Researcher: The target is an antitoxin Xre/MbcA/ParS-like toxin-binding domain-containing protein from Alphaproteobacteria.

Target sequence: MLAAFLDDIREGDMIAPRRMAERLRLPMTRLSRLAHLNRNTMTTHPGSPAVQAKLGEIARIIARAADLAGDEGKAIIWFKHQPLPGFGKTPEELVEDGHADIVIEDLDRMAAGVYS

Starting minibinder: MTEEEILKKARKAFREEFDKNLEPVGIKVEKVTAYFDEDGGERYLGANFLFKNKKTKKSLSFDYYRYADPSKDKPVVDEEQLKELAKDVKKVLE

Modeller: All structures here are computed rather than measured, as is every verdict on whether a change helps binding, hurts it or leaves it alone.

Researcher: The first step pairs G40R, in a binder loop, with Y44W, on strand 2. Neither original residue keeps hold of the target. What happens?

Modeller: The pair comes out ahead in the prediction and becomes the current lead. R40 rests against the target's G86 and hydrogen-bonds to its backbone, while W44 lies against target F87 and G88. Glycines leave the backbone exposed, which may suit a long donor and a broad ring, but the credit can't be divided.

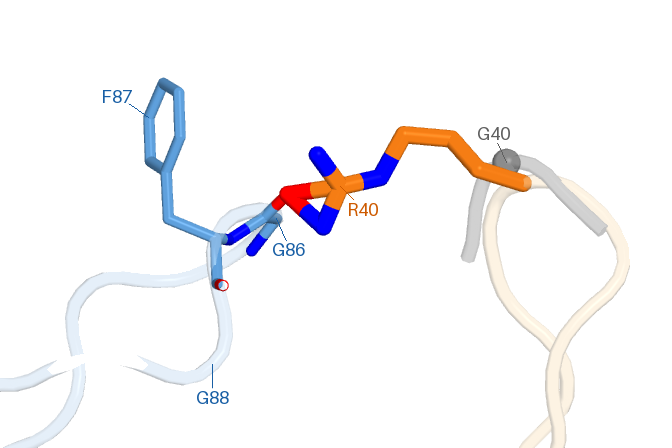
Binder substitution G40R beside target G86, F87 and G88, with the old side chain gray, the new one orange and target residues blue. These views use one predicted model apiece and draw its polar contacts as dashes; some don't hold up in repeat predictions, and the text doesn't count them.

Researcher: What about K87E, on the binder's helix 2? The lysine has no lasting contact with the target.

Modeller: The modelled interaction gets stronger, and E87 is kept. It makes no lasting contact either, so contacts don't explain the gain. Negative charge may simply suit a helix that faces the target's R25 and K80.

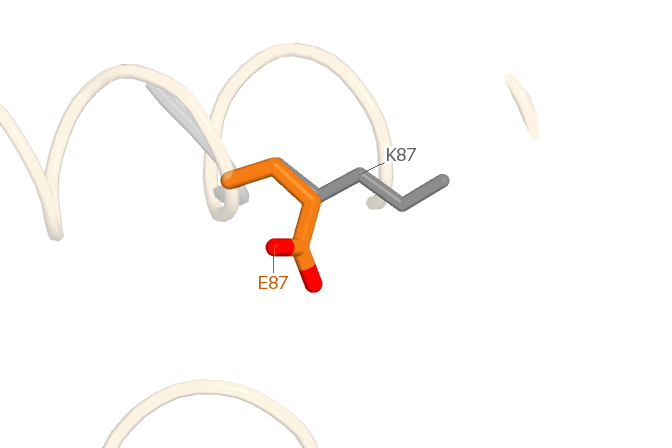
Binder substitution K87E, with no target residue near enough to draw.

Researcher: F62, on binder strand 3, sits against target I77, H81 and Q82. How does F62Y fare?

Modeller: It is strongly disfavored by the calculation, so F62 stays. No reliable binding arrangement emerges. Tyrosine adds only a hydroxyl, which suggests this site lacks either room or a partner for a polar group.

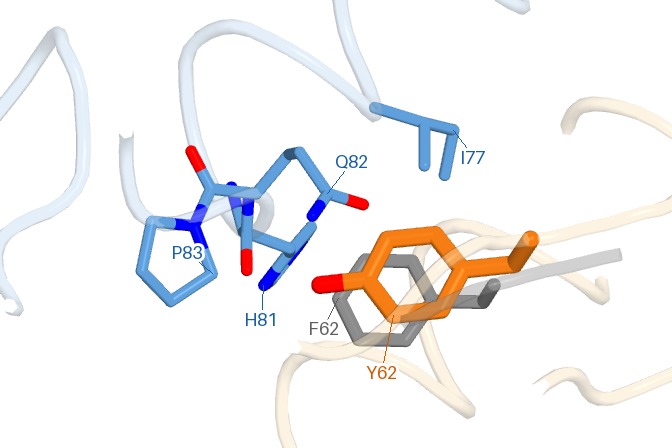
Binder substitution F62Y with target I77, H81, Q82 and P83.

Researcher: And L85I? That leucine, on binder helix 2, leans on the target's H81.

Modeller: The predicted effect is sharply negative, and the leucine remains. The binder can no longer be placed with confidence. Isoleucine is just as greasy but branches nearer the backbone, so shape probably matters here.

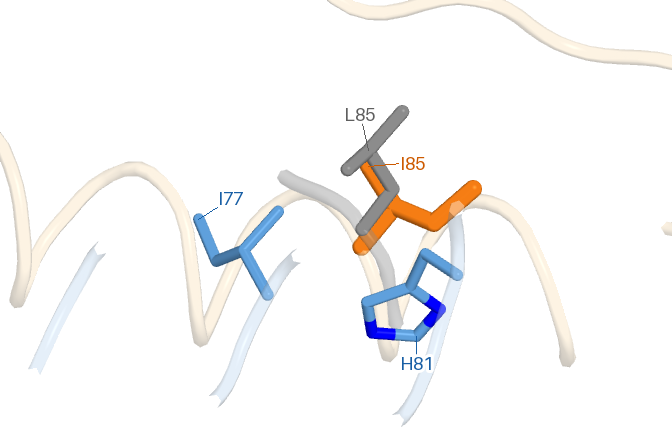
Binder substitution L85I with target I77 and H81.

Researcher: D37V changes an aspartate on binder strand 1 that has no regular target partner.

Modeller: It is predicted to be helpful and joins the current lead. V37 has no regular partner at this stage either, but the binder shifts. Its Y65 moves from target P83 to P85, and its E84 gains a salt bridge to K80 and packing against H81, while R40 loses its packing on G86. Valine suits strands, so the benefit may come indirectly, through how the sheet sits.

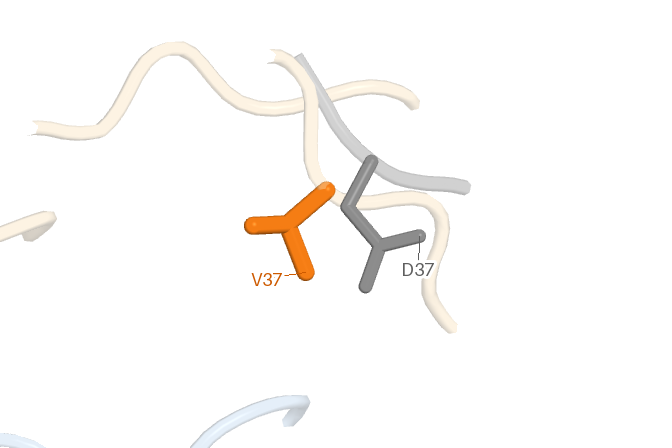
Binder substitution D37V, with the old binder overlaid on the new pose and no target residue near enough to draw.

Researcher: Take S61N with Y65A, both on binder strand 3. S61 has no stable contact, and Y65 rests on target P85.

Modeller: Together they fall far behind in the prediction and are dropped. N61 finds no partner, A65 only grazes P83, and the binder's E84 loses K80 and H81. Aromatic rings stack well on proline, so removing one is a plausible cause, though N61 may contribute.

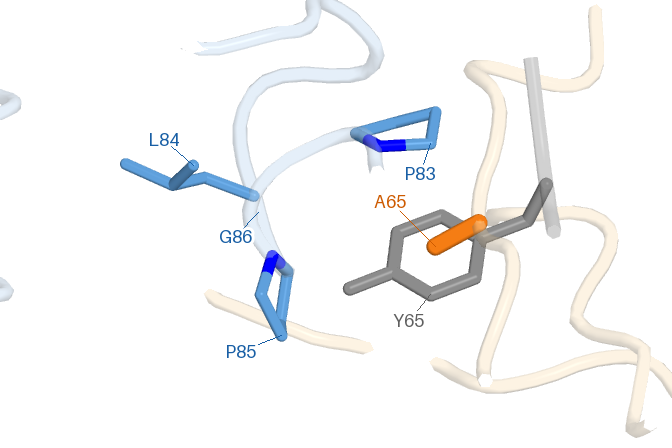
Binder substitution Y65A with target P83, L84, P85 and G86.

Researcher: What of L60E with F62H? In the current lead, L60 lies against target K74 and I77, and F62 against I77, H81 and Q82.

Modeller: The calculation strongly disfavors them, and neither is kept. It yields no dependable pose. Both put polar groups where nonpolar ones covered I77, a likely cost, although their separate effects are unknown.

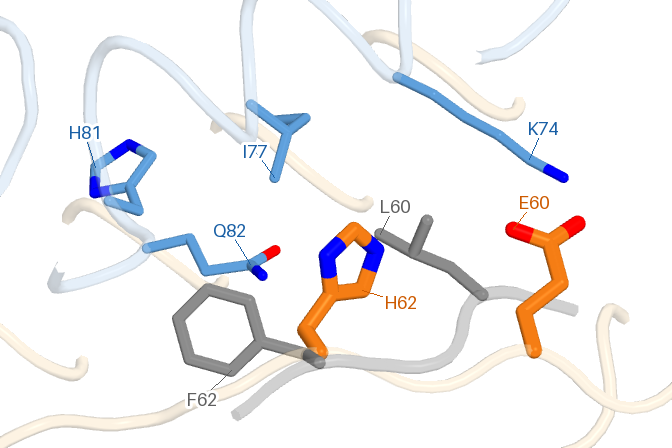
Binder substitutions L60E and F62H with target K74, I77, H81 and Q82.

Researcher: This step combines R40E and Y65F. The binder's arginine currently touches target F87, and its tyrosine P85.

Modeller: The modelled interaction gets much weaker, leaving the current lead unchanged. With no trustworthy pose, I can't say whether reversing the charge or removing the hydroxyl is responsible, or both.

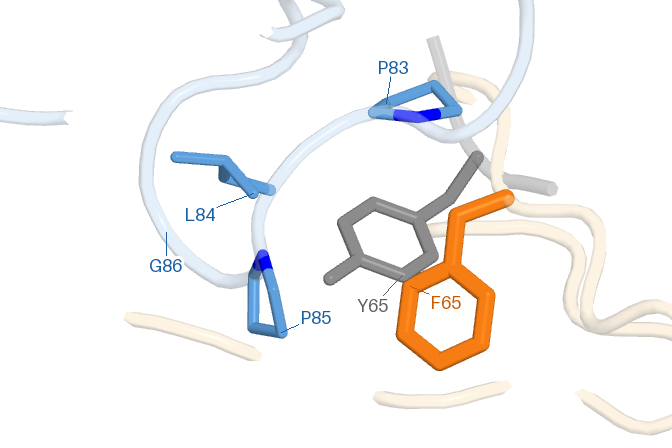
Binder substitution Y65F with target P83, L84, P85 and G86.

Researcher: D63, on binder strand 3, just brushes the target's Q82. What does D63N do?

Modeller: The predicted effect is positive, and N63 is carried forward. It settles against Q82, and a backbone hydrogen bond forms between them. Asparagine keeps roughly the same shape without the charge, which may make a close approach less costly.

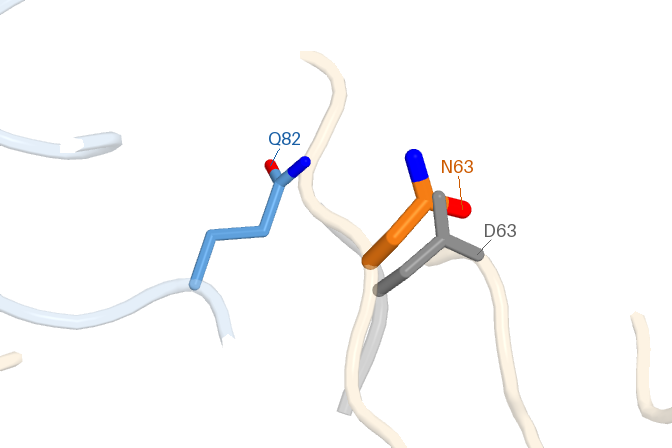
Binder substitution D63N with target Q82.

Researcher: Further along that strand is Y67, with no persistent target contact. And Y67N?

Modeller: It comes out far behind in the prediction, so Y67 stays. N67 doesn't engage the target either, yet the binder loses N63's backbone bond to Q82 and Y64's packing on P83. The tyrosine may support the strand that presents those residues.

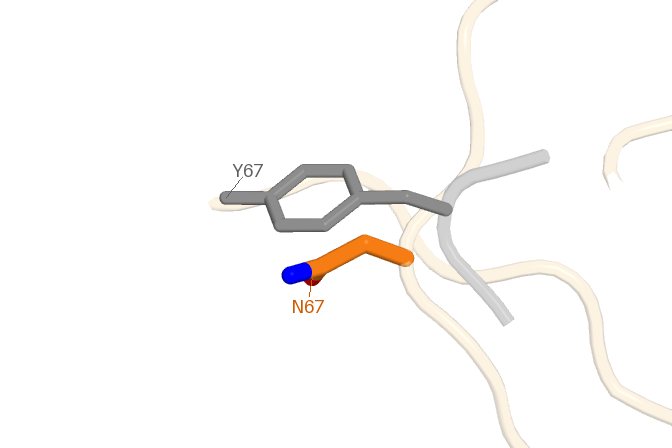
Binder substitution Y67N, with the old binder overlaid on the new pose and no target residue near enough to draw.

Researcher: K91, on binder helix 2, only skims target R25 in the current lead. How about K91H?

Modeller: Here it is predicted to be very harmful and is not adopted. H91 does pack against R25, but binder D39, L60 and N63 lose their packing on G86, I77 and Q82, respectively. The local gain seems to come at the expense of the wider fit.

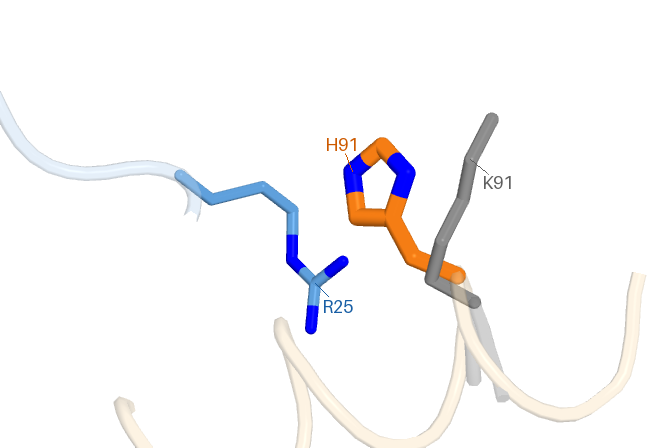
Binder substitution K91H with target R25.

Researcher: Consider D39A with W44Y. D39, on binder strand 1, touches target G86, and W44 touches G88.

Modeller: The predicted effect is strongly negative, and the pair is set aside. A39 scarcely reaches G86. Y44 hydrogen-bonds to the backbone of G86 and F87 and lies against G86 and G88, and binder D88 picks up I77. However, L60, N63 and Y64 lose their packing on I77, Q82 and P83. The new bonds apparently can't make up for a loosened strand 3.

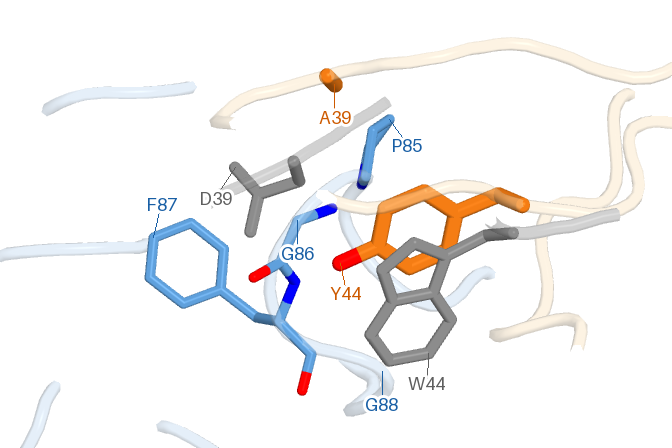
Binder substitutions D39A and W44Y with target P85, G86, F87 and G88.

Researcher: And D39A together with K91H? Again, D39 starts against target G86 and K91 hardly touches R25.

Modeller: This combination is favored by the calculation and becomes the current lead. A39 now packs against target P85, a reasonable match for a methyl group, and H91 against R25. Since K91H alone fared badly, its effect depends on position 39. Perhaps the smaller, uncharged alanine lets both ends of the interface settle at once.

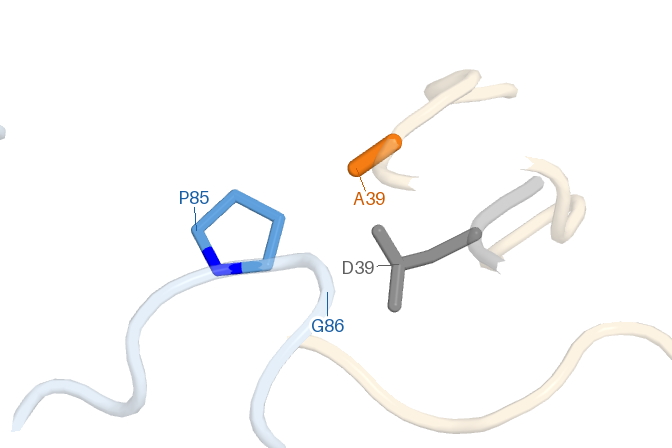
Binder substitution D39A with target P85 and G86.

Researcher: K72D reverses a charge in a binder loop, at a residue with no sustained target contact.

Modeller: It is predicted to be harmless but no real help, so K72 is retained. The aspartate also stays clear of the target, which may explain the indifference.

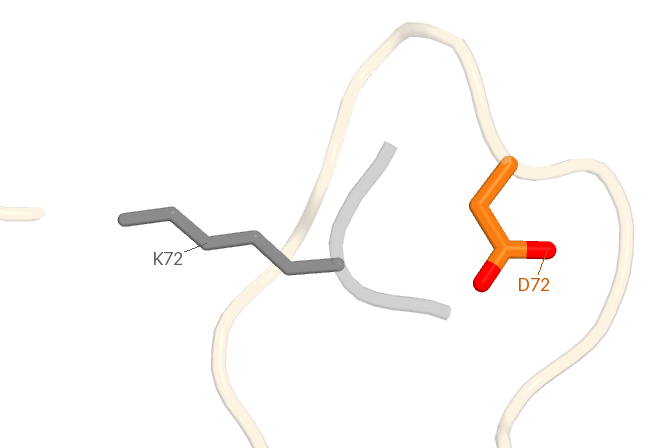
Binder substitution K72D, with the old binder overlaid on the new pose and no target residue near enough to draw.

Researcher: D69K makes the opposite switch nearby. D69 also lacks a steady partner on the target.

Modeller: The modelled interaction weakens greatly, and D69 stays. K69 finds no partner. Binder D88 gains contact with I77, but L60 loses it, and both the N63 backbone bond to Q82 and the E84 salt bridge to K80 disappear. The loop's shape or charge may influence docking, though the contacts don't show how.

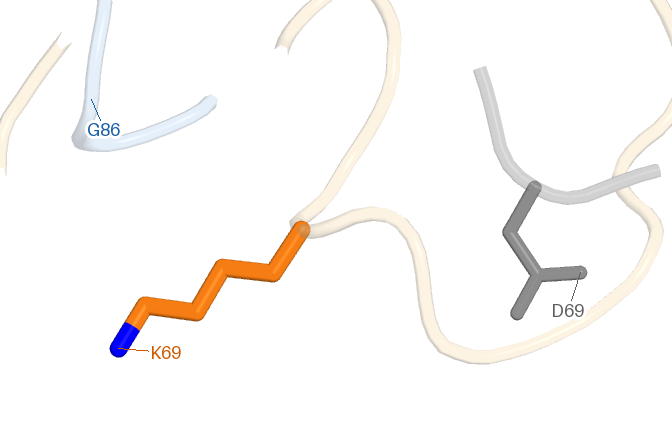
Binder substitution D69K near target G86, with the old binder overlaid on the new pose.

Researcher: What does Y65M do, given that the binder's tyrosine rests on target P85?

Modeller: It lands far behind in the prediction and is discarded. M65 makes only glancing contact with Q82, P83 and P85, while binder A39, L60 and N63 lose their packing on P85, I77 and Q82. A flexible chain seems a poor stand-in for tyrosine's flat ring.

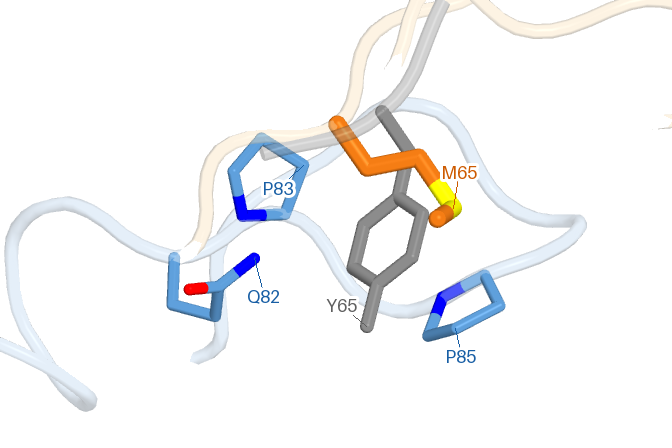
Binder substitution Y65M with target Q82, P83 and P85.

Researcher: And R40I with L85D? The binder's R40 lies against target G86 and F87, and its L85 against H81.

Modeller: The pair is predicted to be severely harmful, so the current lead stands. No convincing pose is found. Isoleucine lacks arginine's reach and hydrogen-bond donors, and aspartate puts charge at a packing site, so either could be responsible.

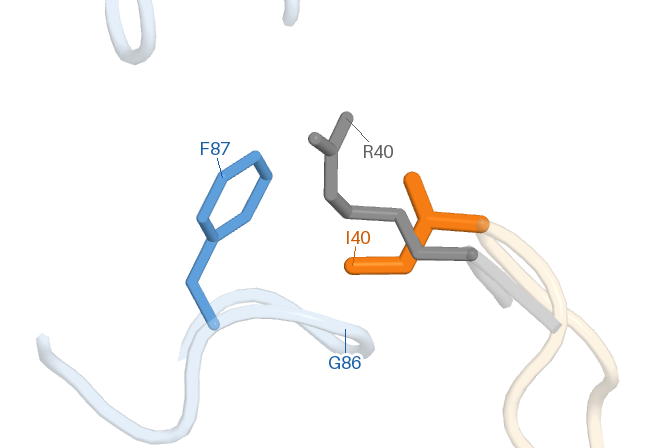
Binder substitution R40I with target G86 and F87, the variant overlaid on the earlier design's pose.

Researcher: Which design is best overall?

Modeller: The one carrying D37V, D39A, G40R, Y44W, D63N, K87E and K91H. It comes out far ahead of the start in the prediction, with a confidently modelled interface.

Final sequence: MTEEEILKKARKAFREEFDKNLEPVGIKVEKVTAYFVEARGERWLGANFLFKNKKTKKSLSFNYYRYADPSKDKPVVDEEQLKELAEDVKHVLE

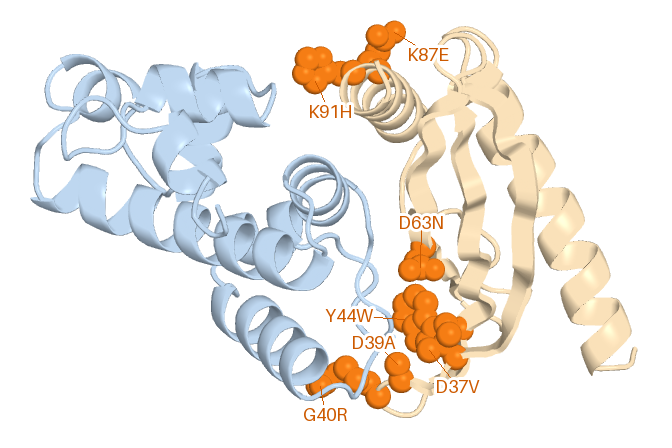
The whole final complex, with the target pale blue, the binder pale orange and side chains that differ from the start as orange spheres.

Researcher: So what does this target want from a binder?

Modeller: The predictions favor nonpolar cover over the target helix bearing I77 and H81, supplied by binder L60, F62, L85 and V92. The fit looks exacting, since even tyrosine at 62 or isoleucine at 85 is disfavored.

Along the target loop from Q82 to G88, they favor neutral N63 at Q82, aromatic Y64 and Y65 at P83 and P85, and small nonpolar V37 and A39 beside P85. Large R40 and W44, favored as a pair, cover the stretch from G86 to G88.

The target's basic residues are met by acids on binder helix 2: E84 pairs with R30 and K80, and D88 with R25 and K80. Glutamate is also preferred at 87, and binder Q81 hydrogen-bonds to target E93. H91 against R25 is favored only alongside A39.

The calculations argue against polar groups in the nonpolar patch, against replacing Y65, and against assuming that residues without target contacts, such as Y67 and D69, are free to change. A new local contact tends not to pay when strand 3 loses its grip on I77 and Q82.